# Workshop: Reading Side-Chain Changes in a Minibinder

The target is an acyl-CoA thioesterase from Pseudooceanicola pacificus.

Target sequence: MHTHANPATPRLPSPARIARVGHIPRKGHPMTDQPGTETLRTYVQPWHCDEMGHMNVRHYLGMFDDAAFVMLAMIGHRTDENFGWADVQHTIRYLAEAERGTPVAVRSELVKLGSKSVTVLHRMFDITTGTALAEAETVTVYFDLKARKAAAIPEAYRTALEALG

Starting binder: GEEDRRVVVIIRRGNEVTIFHFFADGSDDLREDFRDFVRKYLEDSEKGTVRRVERYRFDDVDYIVFTLEN

The predicted pose of the binder on its target:
Amino acid sequence: MHTHANPATPRLPSPARIARVGHIPRKGHPMTDQPGTETLRTYVQPWHCDEMGHMNVRHYLGMFDDAAFVMLAMIGHRTDENFGWADVQHTIRYLAEAERGTPVAVRSELVKLGSKSVTVLHRMFDITTGTALAEAETVTVYFDLKARKAAAIPEAYRTALEALG
Amino acid sequence: GEEDRRVVVIIRRGNEVTIFHFFADGSDDLREDFRDFVRKYLEDSEKGTVRRVERYRFDDVDYIVFTLEN
Repeated sequence: MHTHANPATPRLPSPARIARVGHIPRKGHPMTDQPGTETLRTYVQPWHCDEMGHMNVRHYLGMFDDAAFVMLAMIGHRTDENFGWADVQHTIRYLAEAERGTPVAVRSELVKLGSKSVTVLHRMFDITTGTALAEAETVTVYFDLKARKAAAIPEAYRTALEALG
Repeated sequence: GEEDRRVVVIIRRGNEVTIFHFFADGSDDLREDFRDFVRKYLEDSEKGTVRRVERYRFDDVDYIVFTLEN
């Protein structure tokens, strides 16, 4: 997880503390639906994995962070010292283990668009088998960096977010 | 300010993790305050019963981890 533009936002949680997710199913289910826009295409590298050859949960989170950053770039966000986006909530579901060497994609879909916030569902899957690996629902707030508070999302961004699907 | 404390609340149940990011100013009862928040969150969403609560502190951020029964 990451915050693109708020330096006062807390650092992401320690991977060791949140990595103790109880059970990740060995086998996932194929994705039954392909909504949204592809925001990441990558590969499970050896250094992503634990001793058993399974991707560590921290790297699932890292891939979701990357996808979210790509999404913001696609809607037109660029580095701005006055405004940014701050993640305020994530809900992550770990659906299947990802082995070393797995080609992975993320598709991101708009769930809800509020005055100052946007909710996006990111779905991660194995490109070759279609197996669903994880999901992340993220609530992100448009943020005035100088005033240090949420701000109304500009119309241009609202239009671009709606176009993502 | 200088006493501004950053809090991350993590709620774990099985294969699901929910993470909230908060700022908390100077409260010594952070654990109890967030316990009430999580209880209301769980009641509204019917997600389950708290089995364990853990608190960690890293890099000036308080992490409060609620582990729920499956």

All structures and outcomes here are computed, not measured, so real experiments may show different binding effects.

## 1. Mutant F34L

Problem: Phe34 sits in the binder's helix 1. What would you expect if F34L were applied to the binder and then tested against the target?

Solution: Expect roughly unchanged binding, by prediction, so the working design stays as it is. Neither Phe34 nor Leu34 holds a steady contact with the target. The pose shifts a little, and binder Ile19 loses its packing against target Ile92. Both side chains are hydrophobic, which may be why the swap matters so little here.

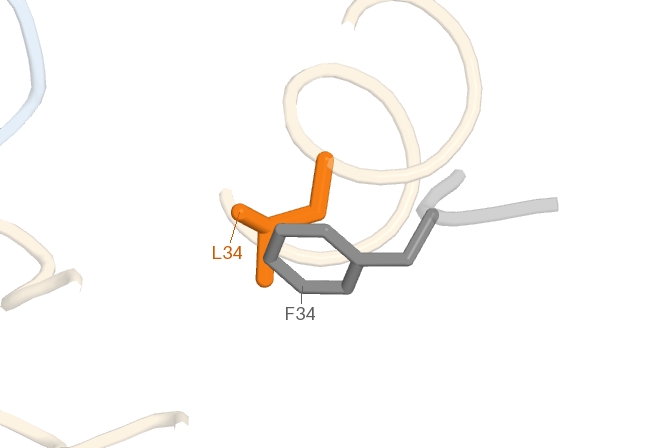
Close-up of F34L, with the old side chain in gray, the new one in orange and no target residue (blue elsewhere) near enough to be drawn. Throughout, dashed lines are the polar contacts of just the one model drawn; only those that persist from model to model count as bonds in the text.

## 2. Mutant F58M

Problem: Phe58 is in the binder's strand 3. Would you be able to tell me whether F58M damages the interface between this binder and the target?

Solution: No, binding likely holds at about the same predicted level, and the working design is kept. Phe58 only grazes target Ser14, while Met58 only grazes target Arg17 in a slightly shifted pose. One faint contact replaces another, so there is probably little here to lose.

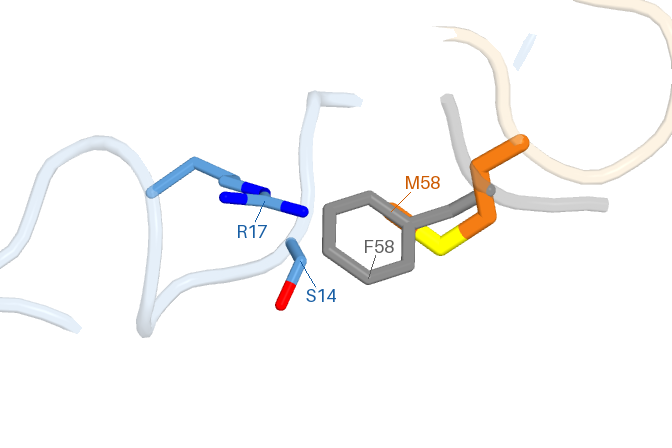
Close-up of F58M, with target residues Ser14 and Arg17.

## 3. Mutant F37N

Problem: Phe37 lies further along helix 1 of the binder. Does the binder bind the target better with F37N?

Solution: Yes, better, according to the prediction, and the change is carried forward. Neither Phe37 nor Asn37 makes a steady contact of its own. The differences appear elsewhere: binder Phe23 now packs against target Ala86 and Val88, and binder Leu30 against target Phe143. The benefit therefore looks indirect, and the contacts don't show how position 37 brings it about.

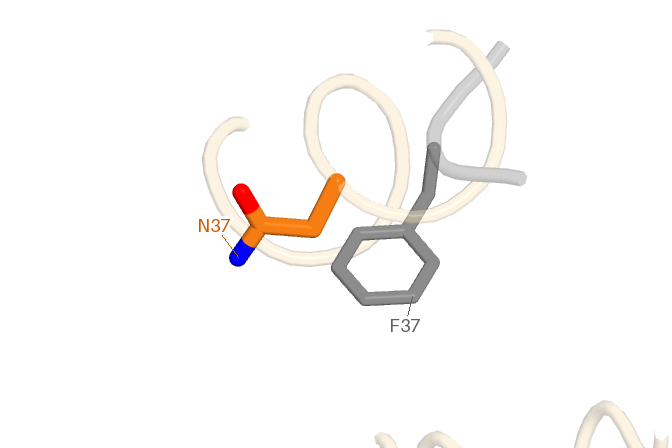
Close-up of F37N, with the old binder laid onto the new pose and no target residue near enough to be drawn.

## 4. Mutant V17T

Problem: Val17 sits in strand 2 of the binder. Would V17T hurt how this binder sticks to the target?

Solution: Yes, it's predicted to hurt, and the change is dropped. Val17 packs against target Ala19 and pairs backbone to backbone with target Ile92. Thr17 keeps the pairing but loses the packing. The pose also shifts, and binder Ile10 loses its contact with target Ile18. Threonine is close to valine in size but more polar, which probably suits these hydrophobic neighbors less well.

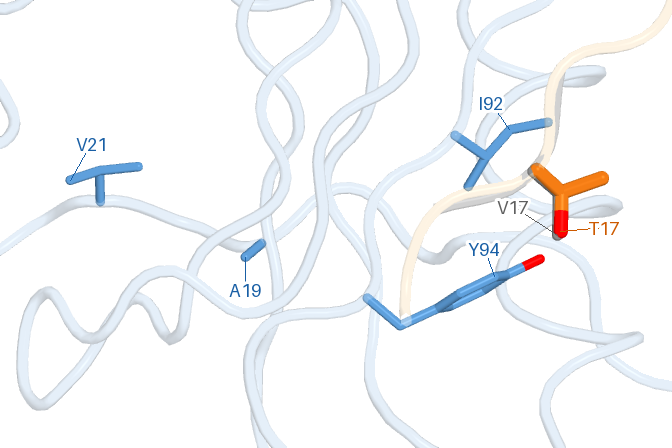
Close-up of V17T, with target residues Ala19, Val21, Ile92 and Tyr94.

## 5. Mutant R6D, R12L, L30I

Problem: Three changes arrive together: R6D in a loop, R12L in strand 1 and L30I in helix 1 of the binder. Could you be kind and say whether after R6D, R12L and L30I the binder attaches to the target better than before?

Solution: Yes, it is predicted to attach better, and all three changes are carried forward. Position 6 has no steady contact before or after. Arg12 lightly touches target Ile18 and Arg20; Leu12 touches only Arg20. Leu30 packs against target Phe143, whereas Ile30 packs against target Ala150. Elsewhere, binder Phe34 reaches target Val88, and binder Glu54 forms a salt bridge with target Arg20, although binder Arg52 now sits near that same positive charge. Binder Thr18 loses its hydrogen bond to target Thr91. Removing positive Arg12 from beside Arg20 may help, but nothing here separates the three changes.

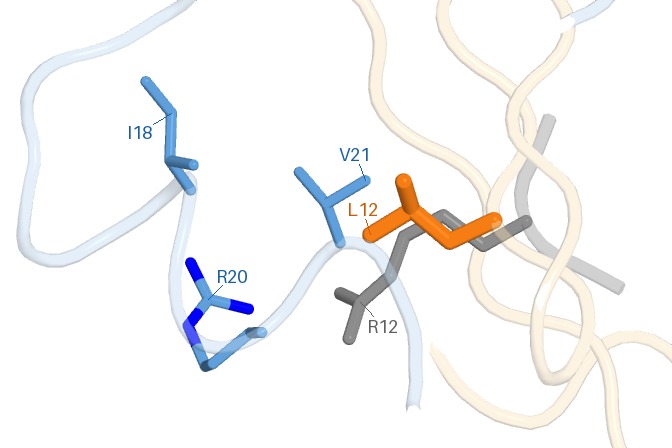
Close-up of R12L, with target residues Ile18, Arg20 and Val21.

## 6. Mutant Y56F

Problem: Tyr56 is in strand 3 of the binder. What is the expected affinity change for the Y56F variant?

Solution: None to speak of, as modelled, so the working design keeps its tyrosine. Tyr56 packs against target Pro13 and Arg17; Phe56 keeps only Arg17. The salt bridge between binder Glu54 and target Arg20 also disappears, without a clear predicted cost. Since an aromatic ring remains against Arg17, the hydroxyl is probably not essential.

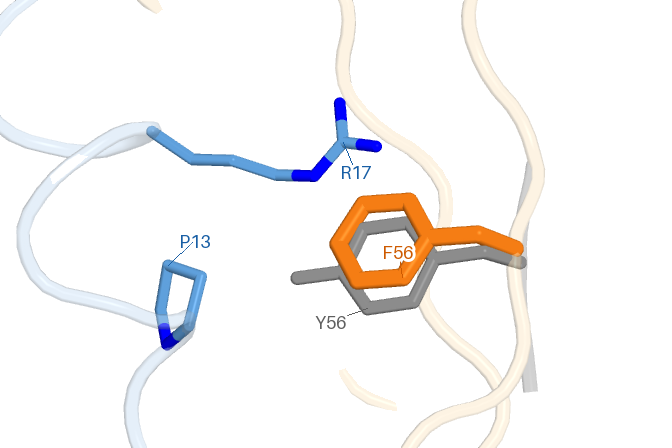
Close-up of Y56F, with target residues Pro13 and Arg17.

## 7. Mutant F23Y

Problem: Phe23 sits in the binder loop that follows strand 2. What would you expect if F23Y were applied to the binder and then tested against the target?

Solution: Expect stronger binding, probably; the change joins the working design. Phe23 packs against target Ala86 and Val88. Tyr23 packs against Ala86 and Asp87, and its side chain hydrogen-bonds to the backbone of Asp87. Binder Ser27 also gains a backbone-to-backbone hydrogen bond with target Arg148. Tyrosine keeps the aromatic ring and adds a polar hydroxyl, a likely reason for the gain.

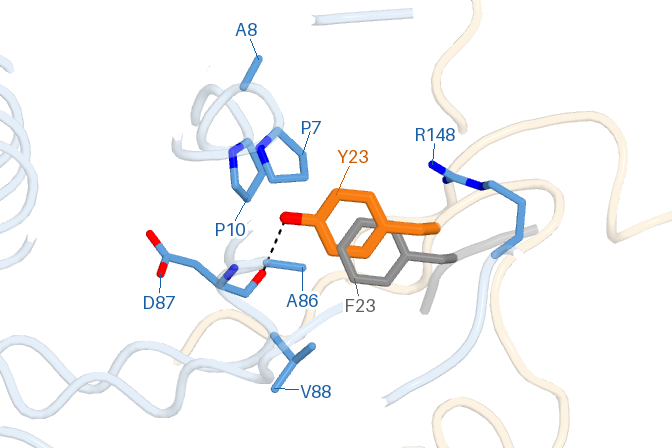
Close-up of F23Y, with target residues including Pro7, Pro10, Ala86, Asp87, Val88 and Arg148.

## 8. Mutant V17N, Y63K

Problem: Two changes come together, V17N in strand 2 and Y63K in strand 4 of the binder. Would you be able to tell me whether V17N with Y63K damages the interface between this binder and the target?

Solution: Yes, binding likely suffers, and by a large predicted margin; both changes are dropped. Beforehand, Val17 packs against target Val21 and Tyr94 and pairs with the backbone of Ile92, while Tyr63 lightly touches target Arg11 and Pro13. Afterward the model offers no arrangement reliable enough to read contacts from. Polar asparagine probably fits poorly where valine packs, in line with V17T, but the share due to Y63K is unknown.

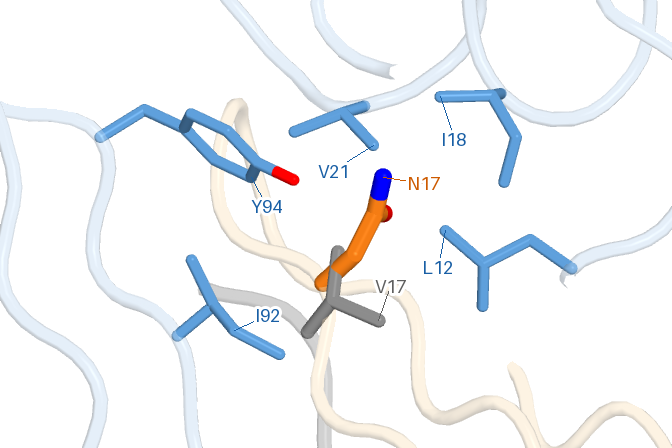
Close-up of V17N, laid onto the earlier design's pose, with target residues Leu12, Ile18, Val21, Ile92 and Tyr94.

## 9. Mutant F34T

Problem: Phe34 in helix 1 comes up again, this time with threonine. Does the binder bind the target better with F34T?

Solution: No, far worse, by prediction, and the working design keeps Phe34. Phe34 has no steady target contact at this stage, and the mutant yields no dependable pose, so contacts cannot explain the drop. Threonine is smaller and more polar than phenylalanine. Because leucine is tolerated here, the position may need a sizeable hydrophobic side chain.

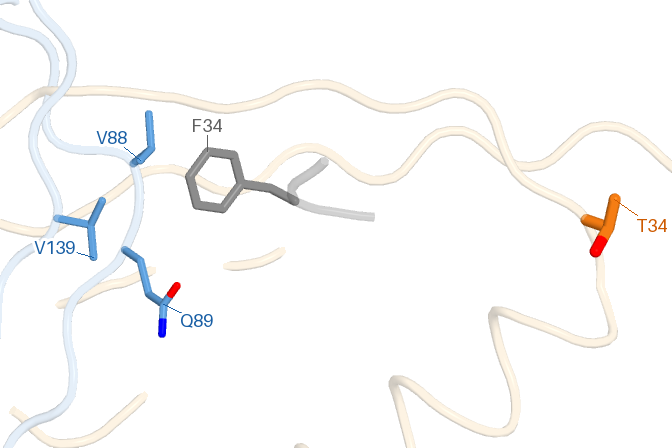
Close-up of F34T, laid onto the earlier design's pose, with target residues Val88, Gln89 and Val139.

## 10. Mutant H21F

Problem: His21 is near the end of strand 2 in the binder. Would H21F hurt how this binder sticks to the target?

Solution: Yes, it's predicted to hurt badly, and the change is dropped. His21 packs against target Pro10 and pairs backbone to backbone with target Val88. Phe21 has no steady contact, and the whole binder settles in a different pose. Losing that pairing fits the result, but the contacts don't say why phenylalanine, also aromatic, upsets the placement.

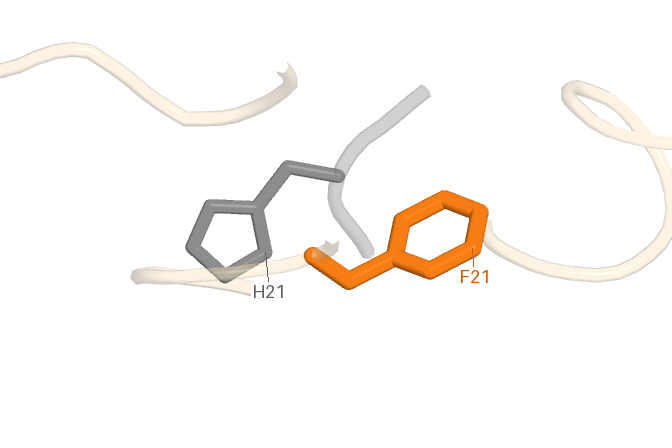
Close-up of H21F, with the old binder laid onto the new pose and no target residue near enough to be drawn.

## 11. Mutant D29S

Problem: Asp29 sits in helix 1 of the binder. Could you be kind and say whether after D29S the binder attaches to the target better than before?

Solution: No, it is predicted to attach much less well, so Asp29 stays. Asp29 lightly touches target Lys116; Ser29 touches nothing steadily, and the pose is a different one. Serine gives up the negative charge that suits a lysine, yet so light a contact hardly seems enough to explain so large a drop.

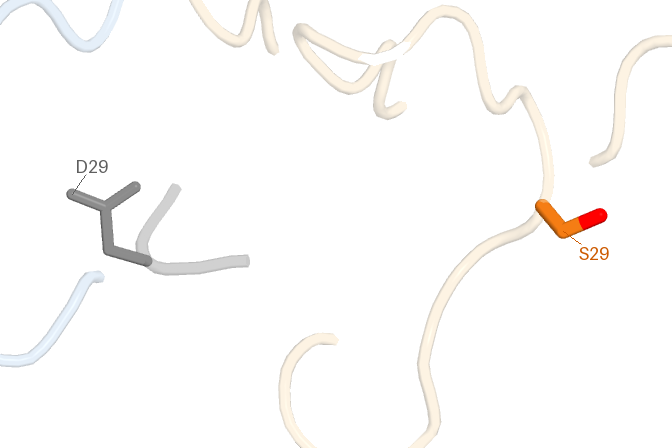
Close-up of D29S, with the old binder laid onto the new pose and no target residue near enough to be drawn.

## 12. Mutant S27D, F58E

Problem: This pair places S27D in the loop before helix 1 and F58E in strand 3 of the binder. What is the expected affinity change for the S27D, F58E variant?

Solution: An increase, by prediction, and both changes are carried forward. Ser27 packs against target Lys149 and pairs with the backbone of Arg148. Asp27 still packs against Lys149, and its side chain now hydrogen-bonds to the backbone of target Ala150. Phe58 has no steady contact, and Glu58 just grazes target Ser14. Binder Phe34 gains target Gln89, while binder Ile30 loses target Phe143. A negative aspartate plausibly suits positive Lys149, but the two changes are not tested apart.

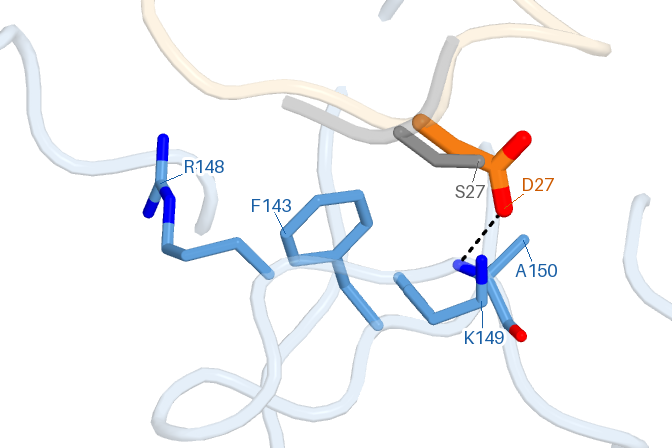
Close-up of S27D, with target residues Phe143, Arg148, Lys149 and Ala150.

## 13. Mutant Y23E

Problem: Tyr23 is in the loop after strand 2 of the binder. What would you expect if Y23E were applied to the binder and then tested against the target?

Solution: Expect weaker binding, likely; the working design keeps Tyr23. Tyr23 packs against target Pro7, Ala86 and Asp87, with a side-chain hydrogen bond to the backbone of Asp87. Glu23 only grazes Pro7. Elsewhere, binder Thr18, Ile30 and Val61 pick up target Thr91, Phe143 and Arg11, but Asp27 and Ile30 both lose Ala150, and Phe34 loses Val88. Glutamate lacks the aromatic ring and brings a negative charge near negative Asp87, a probable mismatch.

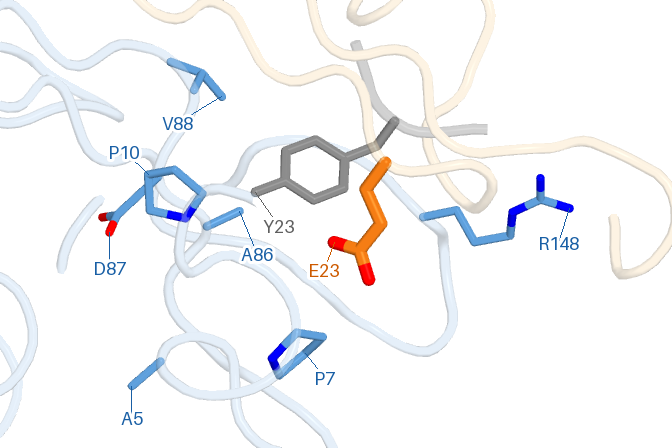
Close-up of Y23E, with target residues including Pro7, Pro10, Ala86, Asp87, Val88 and Arg148.

## 14. Mutant N37D

Problem: Asn37 is in helix 1 of the binder. Would you be able to tell me whether N37D damages the interface between this binder and the target?

Solution: Yes, binding likely suffers, and Asn37 stays. Both Asn37 and Asp37 lightly touch target Gln89. Binder Tyr23 gains packing against target Val88, while binder Ile30 loses target Ala150. The new side chain is similar in size but negatively charged, so charge may be the trouble; the contacts alone don't settle it.

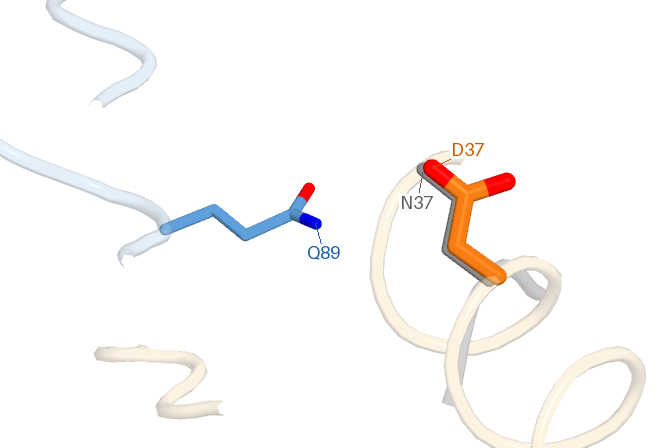
Close-up of N37D, with target residue Gln89.

## 15. Mutant F34L

Problem: F34L returns, now in a working design that has changed around it. Does the binder bind the target better with F34L?

Solution: Yes, better, by prediction, and this time the change is carried forward. Phe34 now packs against target Val88 and Gln89. Leu34 keeps Val88 and lets go of Gln89, while binder Tyr23 gains packing against Val88. Hydrophobic leucine suits a valine neighbor, though the contacts don't show why it outdoes phenylalanine. The same change does little in the starting design, so its effect seems to depend on its surroundings.

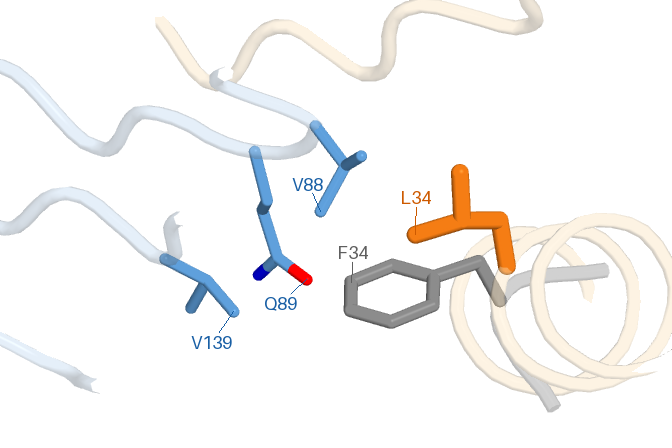
Close-up of F34L in the later design, with target residues Val88, Gln89 and Val139.

## 16. Mutant D25E

Problem: Asp25 sits in the loop between strand 2 and helix 1 of the binder. Would D25E hurt how this binder sticks to the target?

Solution: No, likely no real effect on predicted binding, and the working design keeps Asp25. Asp25 packs against target Arg148; Glu25 touches Arg148 and Phe143 only lightly. Binder Ile19 also loses target Pro13. Both side chains carry a negative charge suited to positive Arg148, which may be why the longer one is tolerated.

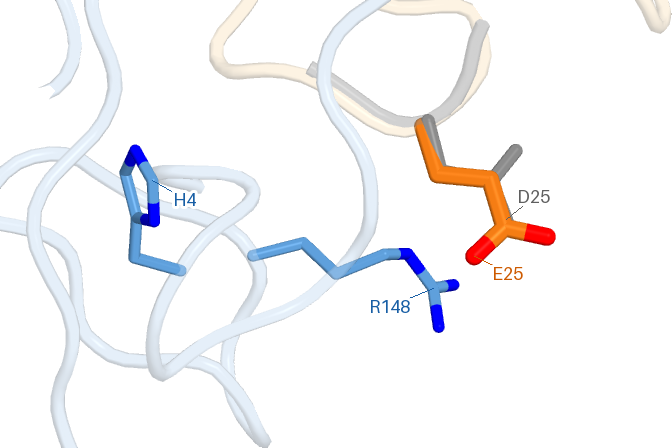
Close-up of D25E, with target residues His4 and Arg148.

## 17. Mutant D27L

Problem: Asp27 is in the loop just before helix 1 of the binder. Could you be kind and say whether after D27L the binder attaches to the target better than before?

Solution: About as before, by prediction, so Asp27 stays. Asp27 packs against target Lys149, forms a salt bridge with it, and hydrogen-bonds through its side chain to the backbone of Ala150. Leu27 instead packs against Phe143, Lys149 and Ala150 and pairs with the backbone of Arg148. Nearby, the backbone of binder Asp25 hydrogen-bonds to Arg148, and Asp29 takes up contacts with Lys149 and Ala150. Against that, Tyr23 loses Val88, and Ile30 loses Val141 and Ala150. Hydrophobic packing probably makes up for the lost charge pairing.

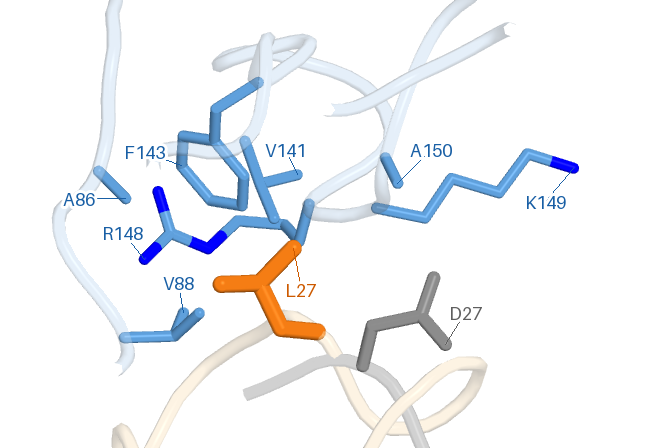
Close-up of D27L, with target residues including Val141, Phe143, Arg148, Lys149 and Ala150.

## 18. Mutant F20W

Problem: Phe20 is in strand 2 of the binder. What is the expected affinity change for the F20W variant?

Solution: None to speak of, as computed, and Phe20 is kept. Phe20 packs against target Gln89. Trp20 does the same and adds a side-chain hydrogen bond to Gln89, but binder His21 and Tyr23 both lose their packing against target Val88. The gain and the losses may roughly cancel.

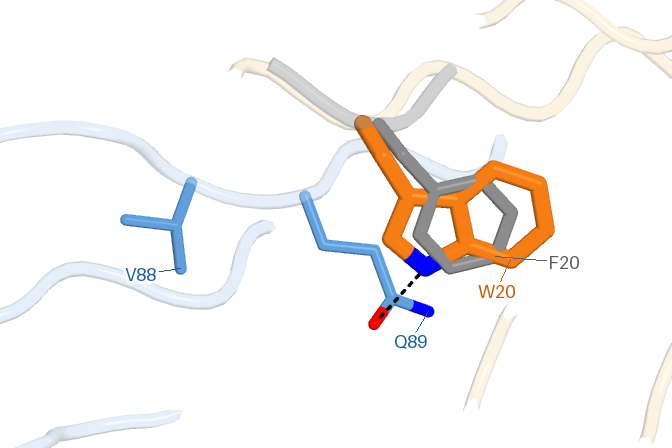
Close-up of F20W, with target residues Val88 and Gln89.

## 19. Mutant Y56F

Problem: Y56F, in strand 3 of the binder, is tried again in the current working design. What would you expect if Y56F were applied to the binder and then tested against the target?

Solution: Expect roughly unchanged binding, by prediction; Tyr56 stays. Both Tyr56 and Phe56 pack against target Arg17. As in the earlier attempt, the aromatic ring appears to be enough.

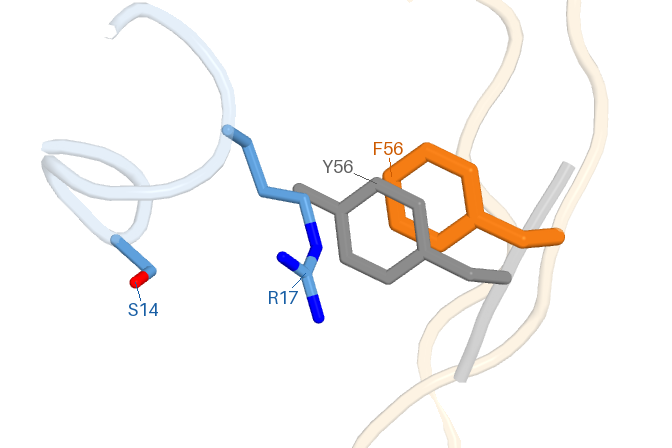
Close-up of Y56F in the later design, with target residues Ser14 and Arg17.

## The best design

The overall best is the working design as it stands after the second F34L mutant. It carries R6D, R12L, F23Y, S27D, L30I, F34L, F37N and F58E, and it is predicted to bind far better than the starting binder.

Final binder: GEEDRDVVVIILRGNEVTIFHFYADGDDDIREDLRDNVRKYLEDSEKGTVRRVERYREDDVDYIVFTLEN

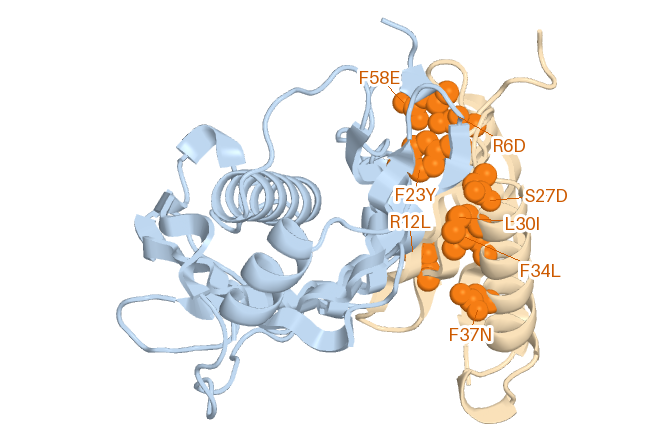
The whole final complex, with the target in pale blue, the binder in pale orange and the side chains that differ from the start as orange spheres.

## What this target wants from a binder

The predictions favor a binder whose strand 2 pairs with the target strand running from Val88 to Tyr94. Within it, position 17 favors a hydrophobic side chain such as valine: threonine is predicted to weaken binding, and asparagine fares far worse, though only alongside Y63K. Position 21 favors histidine over phenylalanine, while position 20 accepts either phenylalanine or tryptophan.

Next to Ala86 and Asp87, position 23 favors tyrosine, with phenylalanine weaker and glutamate a poor choice. Beside Arg148 and Lys149, acidic side chains do well: aspartate or glutamate at 25, and aspartate at 27, where leucine is predicted to serve about equally. Asp29 is best kept, though its contacts don't fully explain why.

In helix 1, position 34 favors leucine near Val88, tolerates phenylalanine, and should not be threonine. Position 37 favors asparagine over both phenylalanine and aspartate. Position 56 needs an aromatic ring against Arg17, with or without the hydroxyl.

Near Arg20, negative Glu54 looks suitable and extra positive charge looks unwise, but that rests on R12L, which is tested only with R6D and L30I. The separate value of F58E is equally unsettled. Overall, the predictions advise against polar side chains where Val17 and Leu34 pack, and against new negative charge at 23 and 37.